User: The target is a VapC toxin family PIN domain ribonuclease from the Terrabacteria group, possibly just one domain of it. How does the starting nanobody sit on it?

Target: MGGRGVVRRQFVDSSFYYALAKEEDPNHQIAAAAAAHKDVMFCTSRYVLAETMSLLTKRASKRTALKIANDVILSVETCLLDVTTTDFVDAWHLFAQYPDWDFDLIDAISFALMHREGIERALTFDYHFEQMGFTALPG

Starting nanobody: QVQLVESGGGLVQPGGRLRLSCAASGFPSGIGNMQWYRQSPGTERELVAAIIGSRGHKDYGDSVKGRFTISRDNAKTTVYLEMNSLKPEDTATYYCSAIERLTQYWGRGTQVTVSS

Predicted starting complex, target first:
């Protein structure tokens, strides 16, 4: 970073992308405002992409799903993090370790990625990230 | 370093009430998930109640719903368990717990005994 400002990274969850994609969602305006911040690097994973595509195809339309994928998730400005075999194994152990908590395996993969990358903040409207002690935004 | 300190346990009669407290310290960003667990001899620990996130989402174990209430102070450093209509089956060691960045931390526990 020699003499350059530090870009903050935030991990983006499927609930955030869903709200951003659906104008009628109660969280849409809040999501749109958070997505407009220019001093943040938004990161996600192909598993979040897959979950977002599945949700939007079923609950909205494939056209809506493709629009958010092409305009936002797969844009060159989005940091698409690789999920390694080790990440997946770590996620599985996390998923199994907390049977009383209702986060799913895709959430657990996100947690493992955030841990490996040192990312403390997630853009999400679910409580699952706070459930595992991460900071949930937009607050 | 992280510490969780429980207090408020004791002996009460069936139908009685108790309030447990858990003071949390050493968490750099505050705590987004604090819980109460309990364990009787010969059993596994079970979740009693949790309070999660800045909005304070609350979960309860089925056996305590309607009788127990979890809450926390404004600074989110102390969590409480209000226990009403206590039954002999509630006799257990009660543990405060917190999760921060995938790590679950435990207090030492406080004994609650419900007996005539």
């Amino acid at each position: 970073m020699g003499g350059r400002g530090v870009v903050r990274r935030q991990f983006v969850d499927s609930s955030f992308y869903y709200a951003l994609a659906k104008e009628e969602d109660p969280n849409h305006q809040i999501a749109a405002a958070a997505a407009a911040h220019k001093d943040v690097m938004f990161c996600t994973s192909r598993y979040v992409l897959a979950e977002t595509m599945s949700l939007l195809t079923k609950r909205a339309s494939k056209r809506t799903a493709l629009k958010i994928a092409n305009d936002v998730i797969l844009s060159v400005e989005t940091c698409l993090l690789d999920v390694t075999t080790t990440d997946f194994v770590d996620a599985w152990h996390l998923f199994a370790q907390y049977p009383d908590w209702d986060f799913d395996l895709i959430d657990a993969i996100s947690f493992a990625l955030m841990h490996r990358e040192g990312i403390e903040r997630a853009l999400t409207f679910d409580y699952h990230f706070e459930q595992m002690g991460f900071t949930a935004l937009p607050g | 370093q992280v510490q969780l300190v429980e207090s408020g346990g004791g002996l009460v009669q069936p139908g009685g009430r108790l309030r447990l407290s858990c003071a949390a310290s050493g968490f750099p960003s505050g705590i987004g998930n604090m819980q109460w667990y309990r364990q009787s001899p010969g059993t596994e620990r079970e979740l009693v109640a949790a309070i999660i996130g800045s909005r304070g989402h609350k979960d309860y174990g089925d056996s305590v719903k309607g009788r127990f209430t979890i809450s926390r102070d404004n600074a989110k450093t102390t969590v409480y368990l209000e226990m009403n209509s206590l039954k002999p089956e509630d006799t257990a060691t009660y543990y405060c717990s917190a999760i921060e960045r995938l790590t679950q931390y435990w207090g030492r526990g406080t004994q609650v005994t419900v007996s005539s």

Expert: All structures and binding changes here are computed by a prediction model, not measured. Numbering runs sequentially along each chain, without an antibody scheme.

The binder's Gln35, Leu47, Ala50, Ile52 and Ile99 gather around the target's Trp101. Asn33 and CDR2 meet the target's Tyr127, Glu130 and Gln131, while Arg101 and Leu102 of CDR3 lie along the target's Met132. This design is the baseline until another improves on it.

User: The binder's Arg101 forms a salt bridge with the target's Glu120 and a backbone hydrogen bond with Met132. What does p.Arg101Lys do?

Expert: It is predicted to bind worse, so the baseline stays. No reliable placement emerges, leaving no contacts to explain why. Lysine keeps the positive charge, so charge alone seems insufficient here.

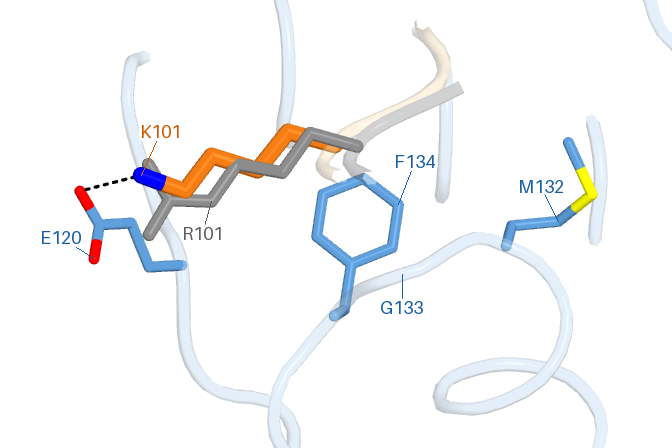
The p.Arg101Lys site near the target's Glu120 and Met132, with the old side chain gray, the new one orange and target residues blue. Only one of the repeated predictions is pictured each time, with dashes for its possible hydrogen bonds; only those that persist from model to model count as bonds in the text.

User: Binder Gly32 grazes the target's Glu130, and His57 rests against Tyr127. What about p.Gly32Lys together with p.His57Arg?

Expert: This design is predicted to bind far better and becomes the baseline. Lys32 reaches the target's Gly133, Phe134 and Thr135, while Arg57 stays against Tyr127. The added surface may help, but this comparison cannot divide the credit between the substitutions.

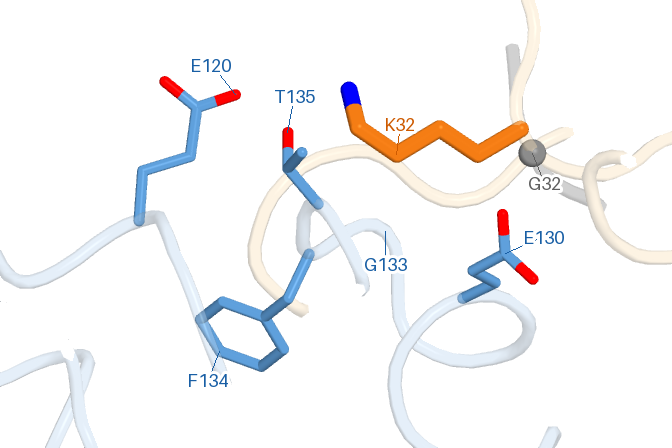
The p.Gly32Lys site with the target's Glu130, Gly133, Phe134 and Thr135.

User: Binder Ser54 hydrogen-bonds through its backbone to the target's Glu130. How does p.Ser54Thr fare?

Expert: Predicted binding is about the same, and Ser54 stays. Threonine makes the same bond, which probably depends little on the side chain.

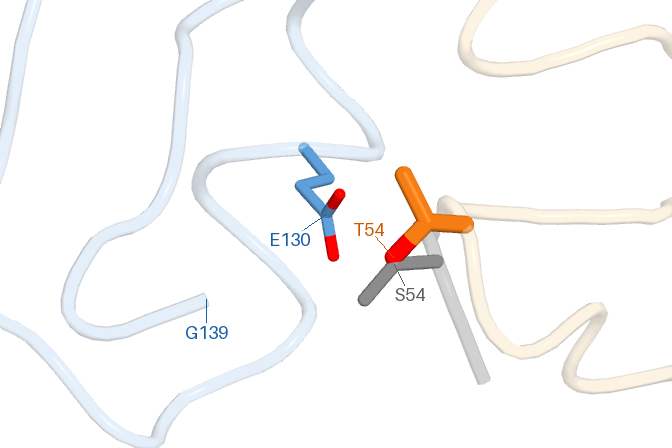
The p.Ser54Thr site with the target's Glu130 and Gly139.

User: Lys32 lies against the target's Gly133, Phe134 and Thr135. What happens with p.Lys32Gly, keeping Arg57?

Expert: The reversal is predicted to bind worse, so Lys32 remains. Glycine only brushes Glu130. This isolates a contribution from the lysine, probably through its long side chain covering that stretch of the target.

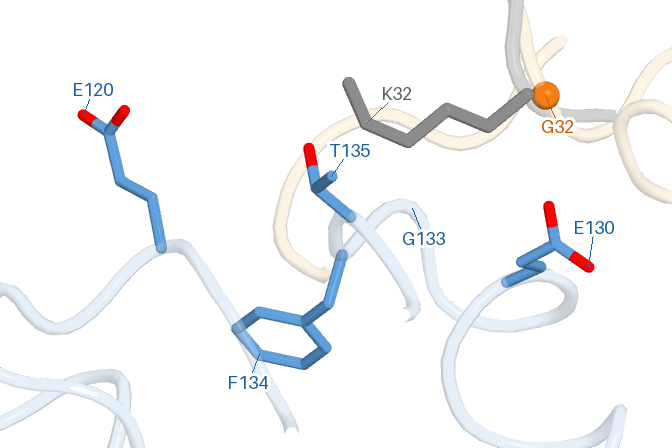
The p.Lys32Gly site with the target's Glu130, Gly133, Phe134 and Thr135.

User: In this baseline, Arg101 pairs with the target's Glu120, and its backbone bonds to Gly133. What about p.Arg101Leu?

Expert: It is predicted to bind better, and Leu101 joins the baseline. The salt bridge goes, but leucine keeps the backbone bond, still touches Glu120 and adds Phe134. Nonpolar contact with that ring may be worth more than an exposed charge pair, which competes with water.

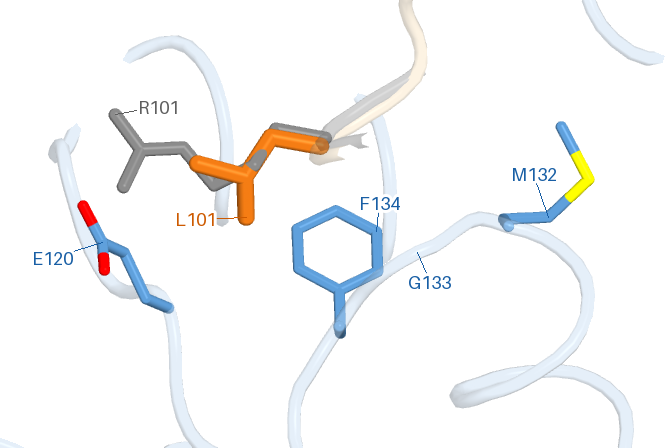
The p.Arg101Leu site with the target's Glu120, Gly133 and Phe134.

User: Binder Glu100 has only faint contact with the target's Met132 and Gly133. Does p.Glu100Lys matter?

Expert: The design is predicted to bind worse and is dropped. Lys100 is just as peripheral, but the binder's Lys32 loses its hold on Gly133, Phe134 and Thr135. Reversing a nearby charge may push that lysine away.

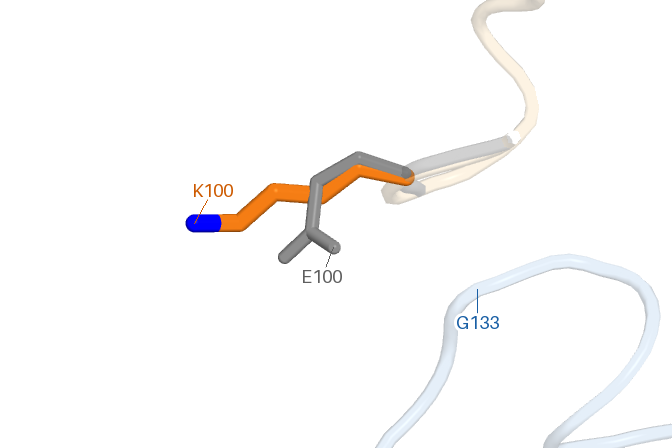
The p.Glu100Lys site beside the target's Gly133.

User: Binder Leu102 nestles among the target's Leu94, Phe111, His115, Met132 and Phe134, bonding backbone to backbone with Met132. What does p.Leu102Ala do?

Expert: This one is predicted to bind worse, so leucine stays. Alanine retains Leu94, Phe134 and the backbone bond, but loses the other side-chain contacts. The binder's Leu101 gains a backbone bond to His115, which in this baseline apparently does not offset the emptier pocket.

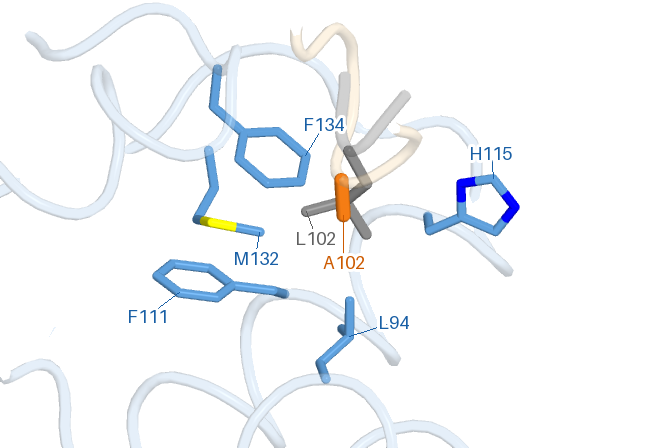
The p.Leu102Ala site among the target's Leu94, Phe111, His115, Met132 and Phe134.

User: Binder Ile99 touches the target's Tyr98, Trp101 and Met132. And p.Ile99Pro?

Expert: It is predicted to bind far worse, with no dependable binding position, and is discarded. Proline restricts the backbone and lacks an amide hydrogen, so it may distort CDR3 as well as removing isoleucine's fit against the aromatic rings.

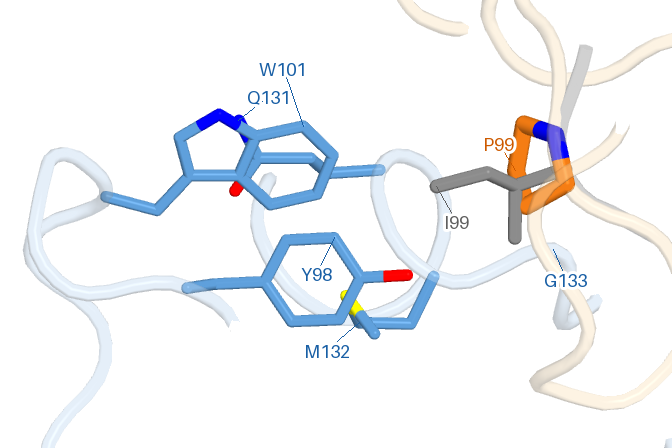
The p.Ile99Pro site with the target's Tyr98, Trp101 and Met132.

User: Arg57 leans on the target's Tyr127, and Leu102 occupies the pocket by Phe111 and Phe134. What about p.Arg57Tyr with p.Leu102Asp?

Expert: Together they are predicted to bind far worse, and neither is kept. The model finds no convincing arrangement. Burying aspartate among nonpolar residues is a plausible cost, but neither substitution appears alone, so the blame is uncertain.

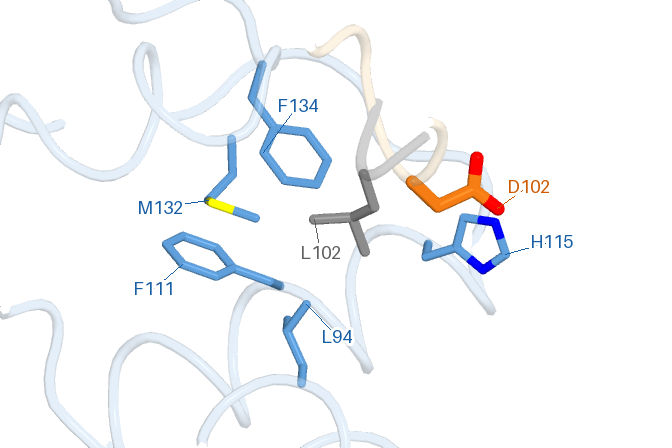
The p.Leu102Asp variant laid onto the earlier design's pose, with the target's Leu94, Phe111, His115, Met132 and Phe134.

User: Binder Gln104 hydrogen-bonds to the target's Tyr98. How does p.Gln104Phe compare?

Expert: Predicted binding is essentially unchanged, so Gln104 stays. Phenylalanine meets the target's Tyr98 and Trp101, but the hydrogen bond goes and the binder's Ile99 loses Tyr98. The gains and losses may cancel.

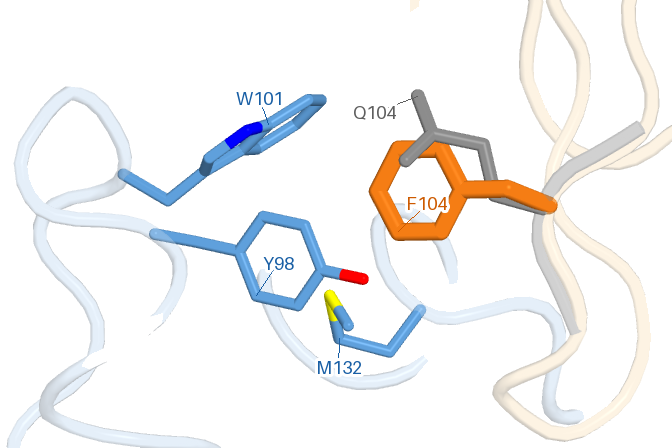
The p.Gln104Phe site with the target's Tyr98 and Trp101.

User: Binder Leu101 contacts the target's Glu120 and Phe134, with a backbone bond to Gly133. What does p.Leu101Ser give?

Expert: A design that is predicted to bind worse, leaving Leu101 in place. Serine keeps the Gly133 bond and adds a backbone bond to His115, but loses Glu120 and Phe134. That suggests nonpolar bulk matters more here than another hydrogen bond.

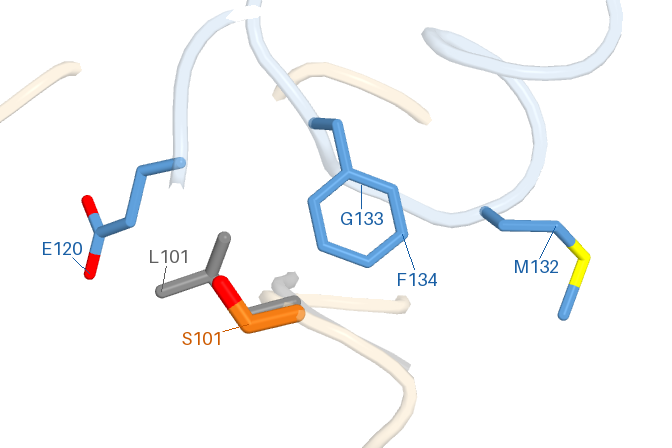
The p.Leu101Ser site with the target's Glu120, Gly133 and Phe134.

User: Binder Ile52 sits against the target's Tyr127, Glu130 and Gln131. What about p.Ile52Gln?

Expert: It is predicted to bind far worse and is not kept. Glutamine touches and hydrogen-bonds to Gln131 but gives up Tyr127 and Glu130, and the binder's Lys32 loses its contacts too. The branched, nonpolar isoleucine probably helps seat the surrounding loops.

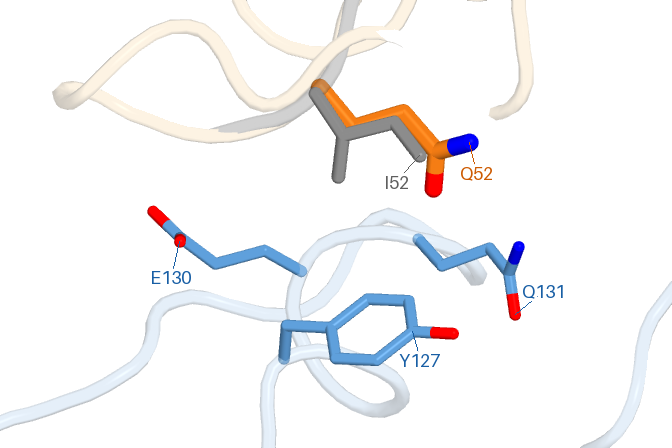
The p.Ile52Gln site with the target's Tyr127, Glu130 and Gln131.

User: Binder Asn33 touches the target's Gln131 and hydrogen-bonds to its backbone. How does p.Asn33Ser do?

Expert: The serine design is predicted to bind better and becomes the baseline. Both interactions persist, so the contacts do not explain the gain. A smaller hydrogen-bond donor may simply fit more easily.

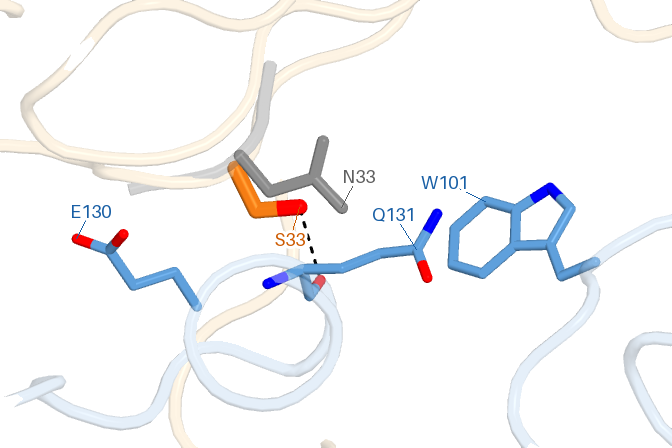
The p.Asn33Ser site with the target's Trp101, Glu130 and Gln131.

User: With Ser33 present, Leu102 still touches the target's Leu94, Phe111, His115, Met132 and Phe134. What does p.Leu102Ala do now?

Expert: This time predicted binding is about level, and leucine stays. Alanine again keeps only Leu94, Phe134 and the Met132 backbone bond, and the binder's Leu101 again bonds to His115. Now the binder's Gln104 also bonds to the target's Gln97, which may compensate. The value of filling this pocket seems to depend on the rest of the design.

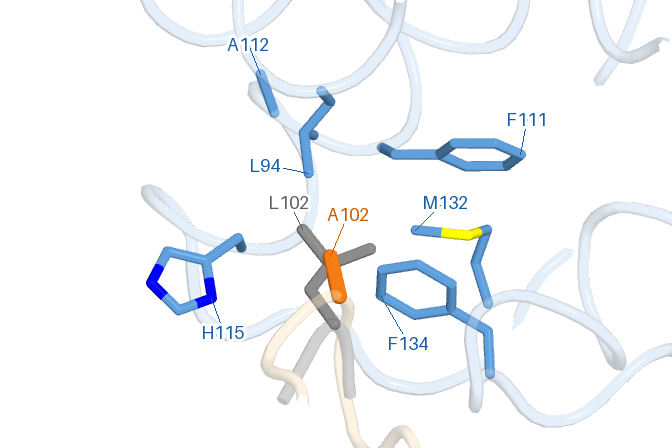
The p.Leu102Ala site with the target's Leu94, Phe111, His115, Met132 and Phe134.

User: Ser33 contacts the target's Gln131 and bonds to its backbone. What about p.Ser33Asp?

Expert: It is predicted to bind far worse, so Ser33 remains. Aspartate still touches Gln131 but loses the hydrogen bond. Unlike serine or asparagine, it normally cannot donate one from its side chain, and its charge may be unwelcome near the target's Glu130.

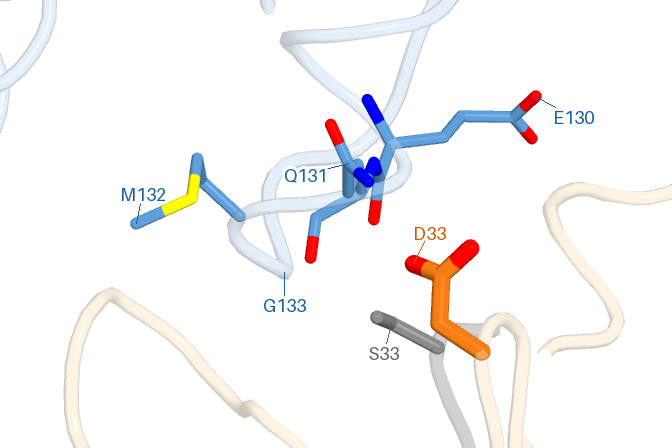
The p.Ser33Asp site with the target's Glu130, Gln131 and Met132.

User: Binder Lys58 makes no consistent contact with the target. What does p.Lys58Thr change?

Expert: Predicted binding hardly moves, and the baseline stands. Threonine also stays clear of the target, which probably explains the indifference.

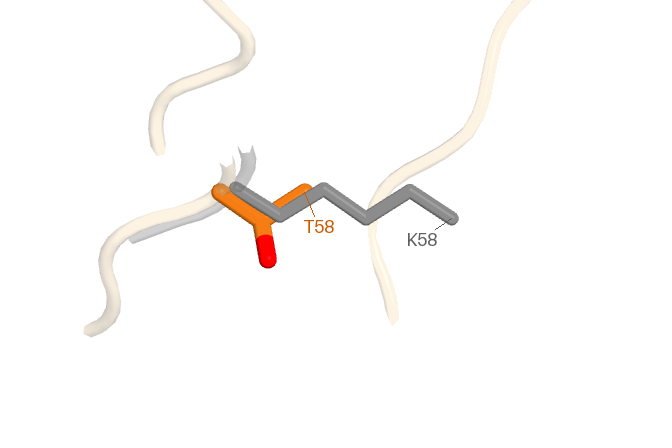
The p.Lys58Thr site, with no target residue close enough to draw.

User: Binder Leu101 lies against the target's Glu120 and Phe134 and bonds to Gly133. How does p.Leu101Met fare?

Expert: The two are predicted to bind about equally, so leucine is retained. Methionine reproduces those contacts, suggesting that either sizeable nonpolar side chain serves.

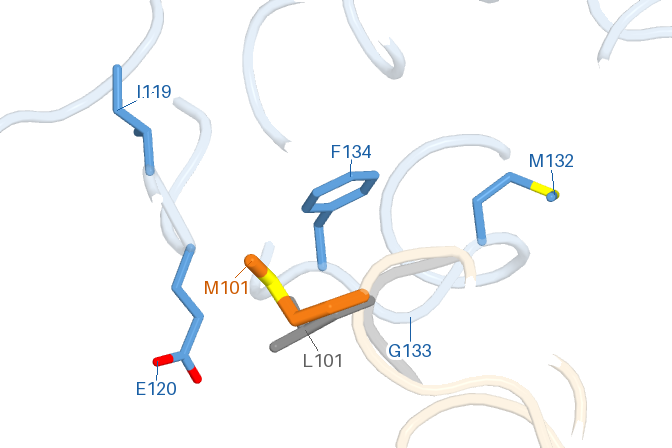
The p.Leu101Met site with the target's Glu120, Gly133 and Phe134.

User: Which design is best overall?

Expert: The one carrying p.Gly32Lys, p.Asn33Ser, p.His57Arg and p.Arg101Leu. It is predicted to bind far better than the start, with moderate confidence in the interface. Lys32's earlier contacts are not evident in its modelled structure, so that residue's exact role is uncertain.

Best design: QVQLVESGGGLVQPGGRLRLSCAASGFPSGIKSMQWYRQSPGTERELVAAIIGSRGRKDYGDSVKGRFTISRDNAKTTVYLEMNSLKPEDTATYYCSAIELLTQYWGRGTQVTVSS

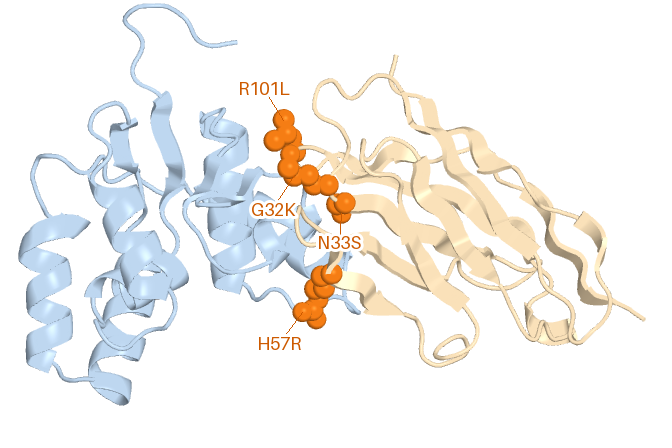
The whole final complex, with the target pale blue, the binder pale orange and side chains that differ from the start as orange spheres.

User: What does this target want from a binder?

Expert: The predictions favor nonpolar side chains around a CDR3 whose backbone bonds to the target's Met132 and Gly133. On the binder, that means Ile99 against the target's Tyr98 and Trp101, leucine or methionine at 101 against Phe134, and Ile52 against Tyr127. Leucine at 102 fills the pocket by Phe111, though alanine matches it in one setting.

They also favor a small, neutral hydrogen-bond donor at binder position 33 for the target's Gln131, lysine over glycine at 32, and glutamate over lysine at 100. Arg57 is carried along without separate evidence, and positions 54, 58 and 104 tolerate the substitutions tried.

The predictions argue against aspartate at 33, glutamine at 52, proline at 99, and lysine or serine at 101. Aspartate at 102 is suspect too, though it appears only alongside Tyr57.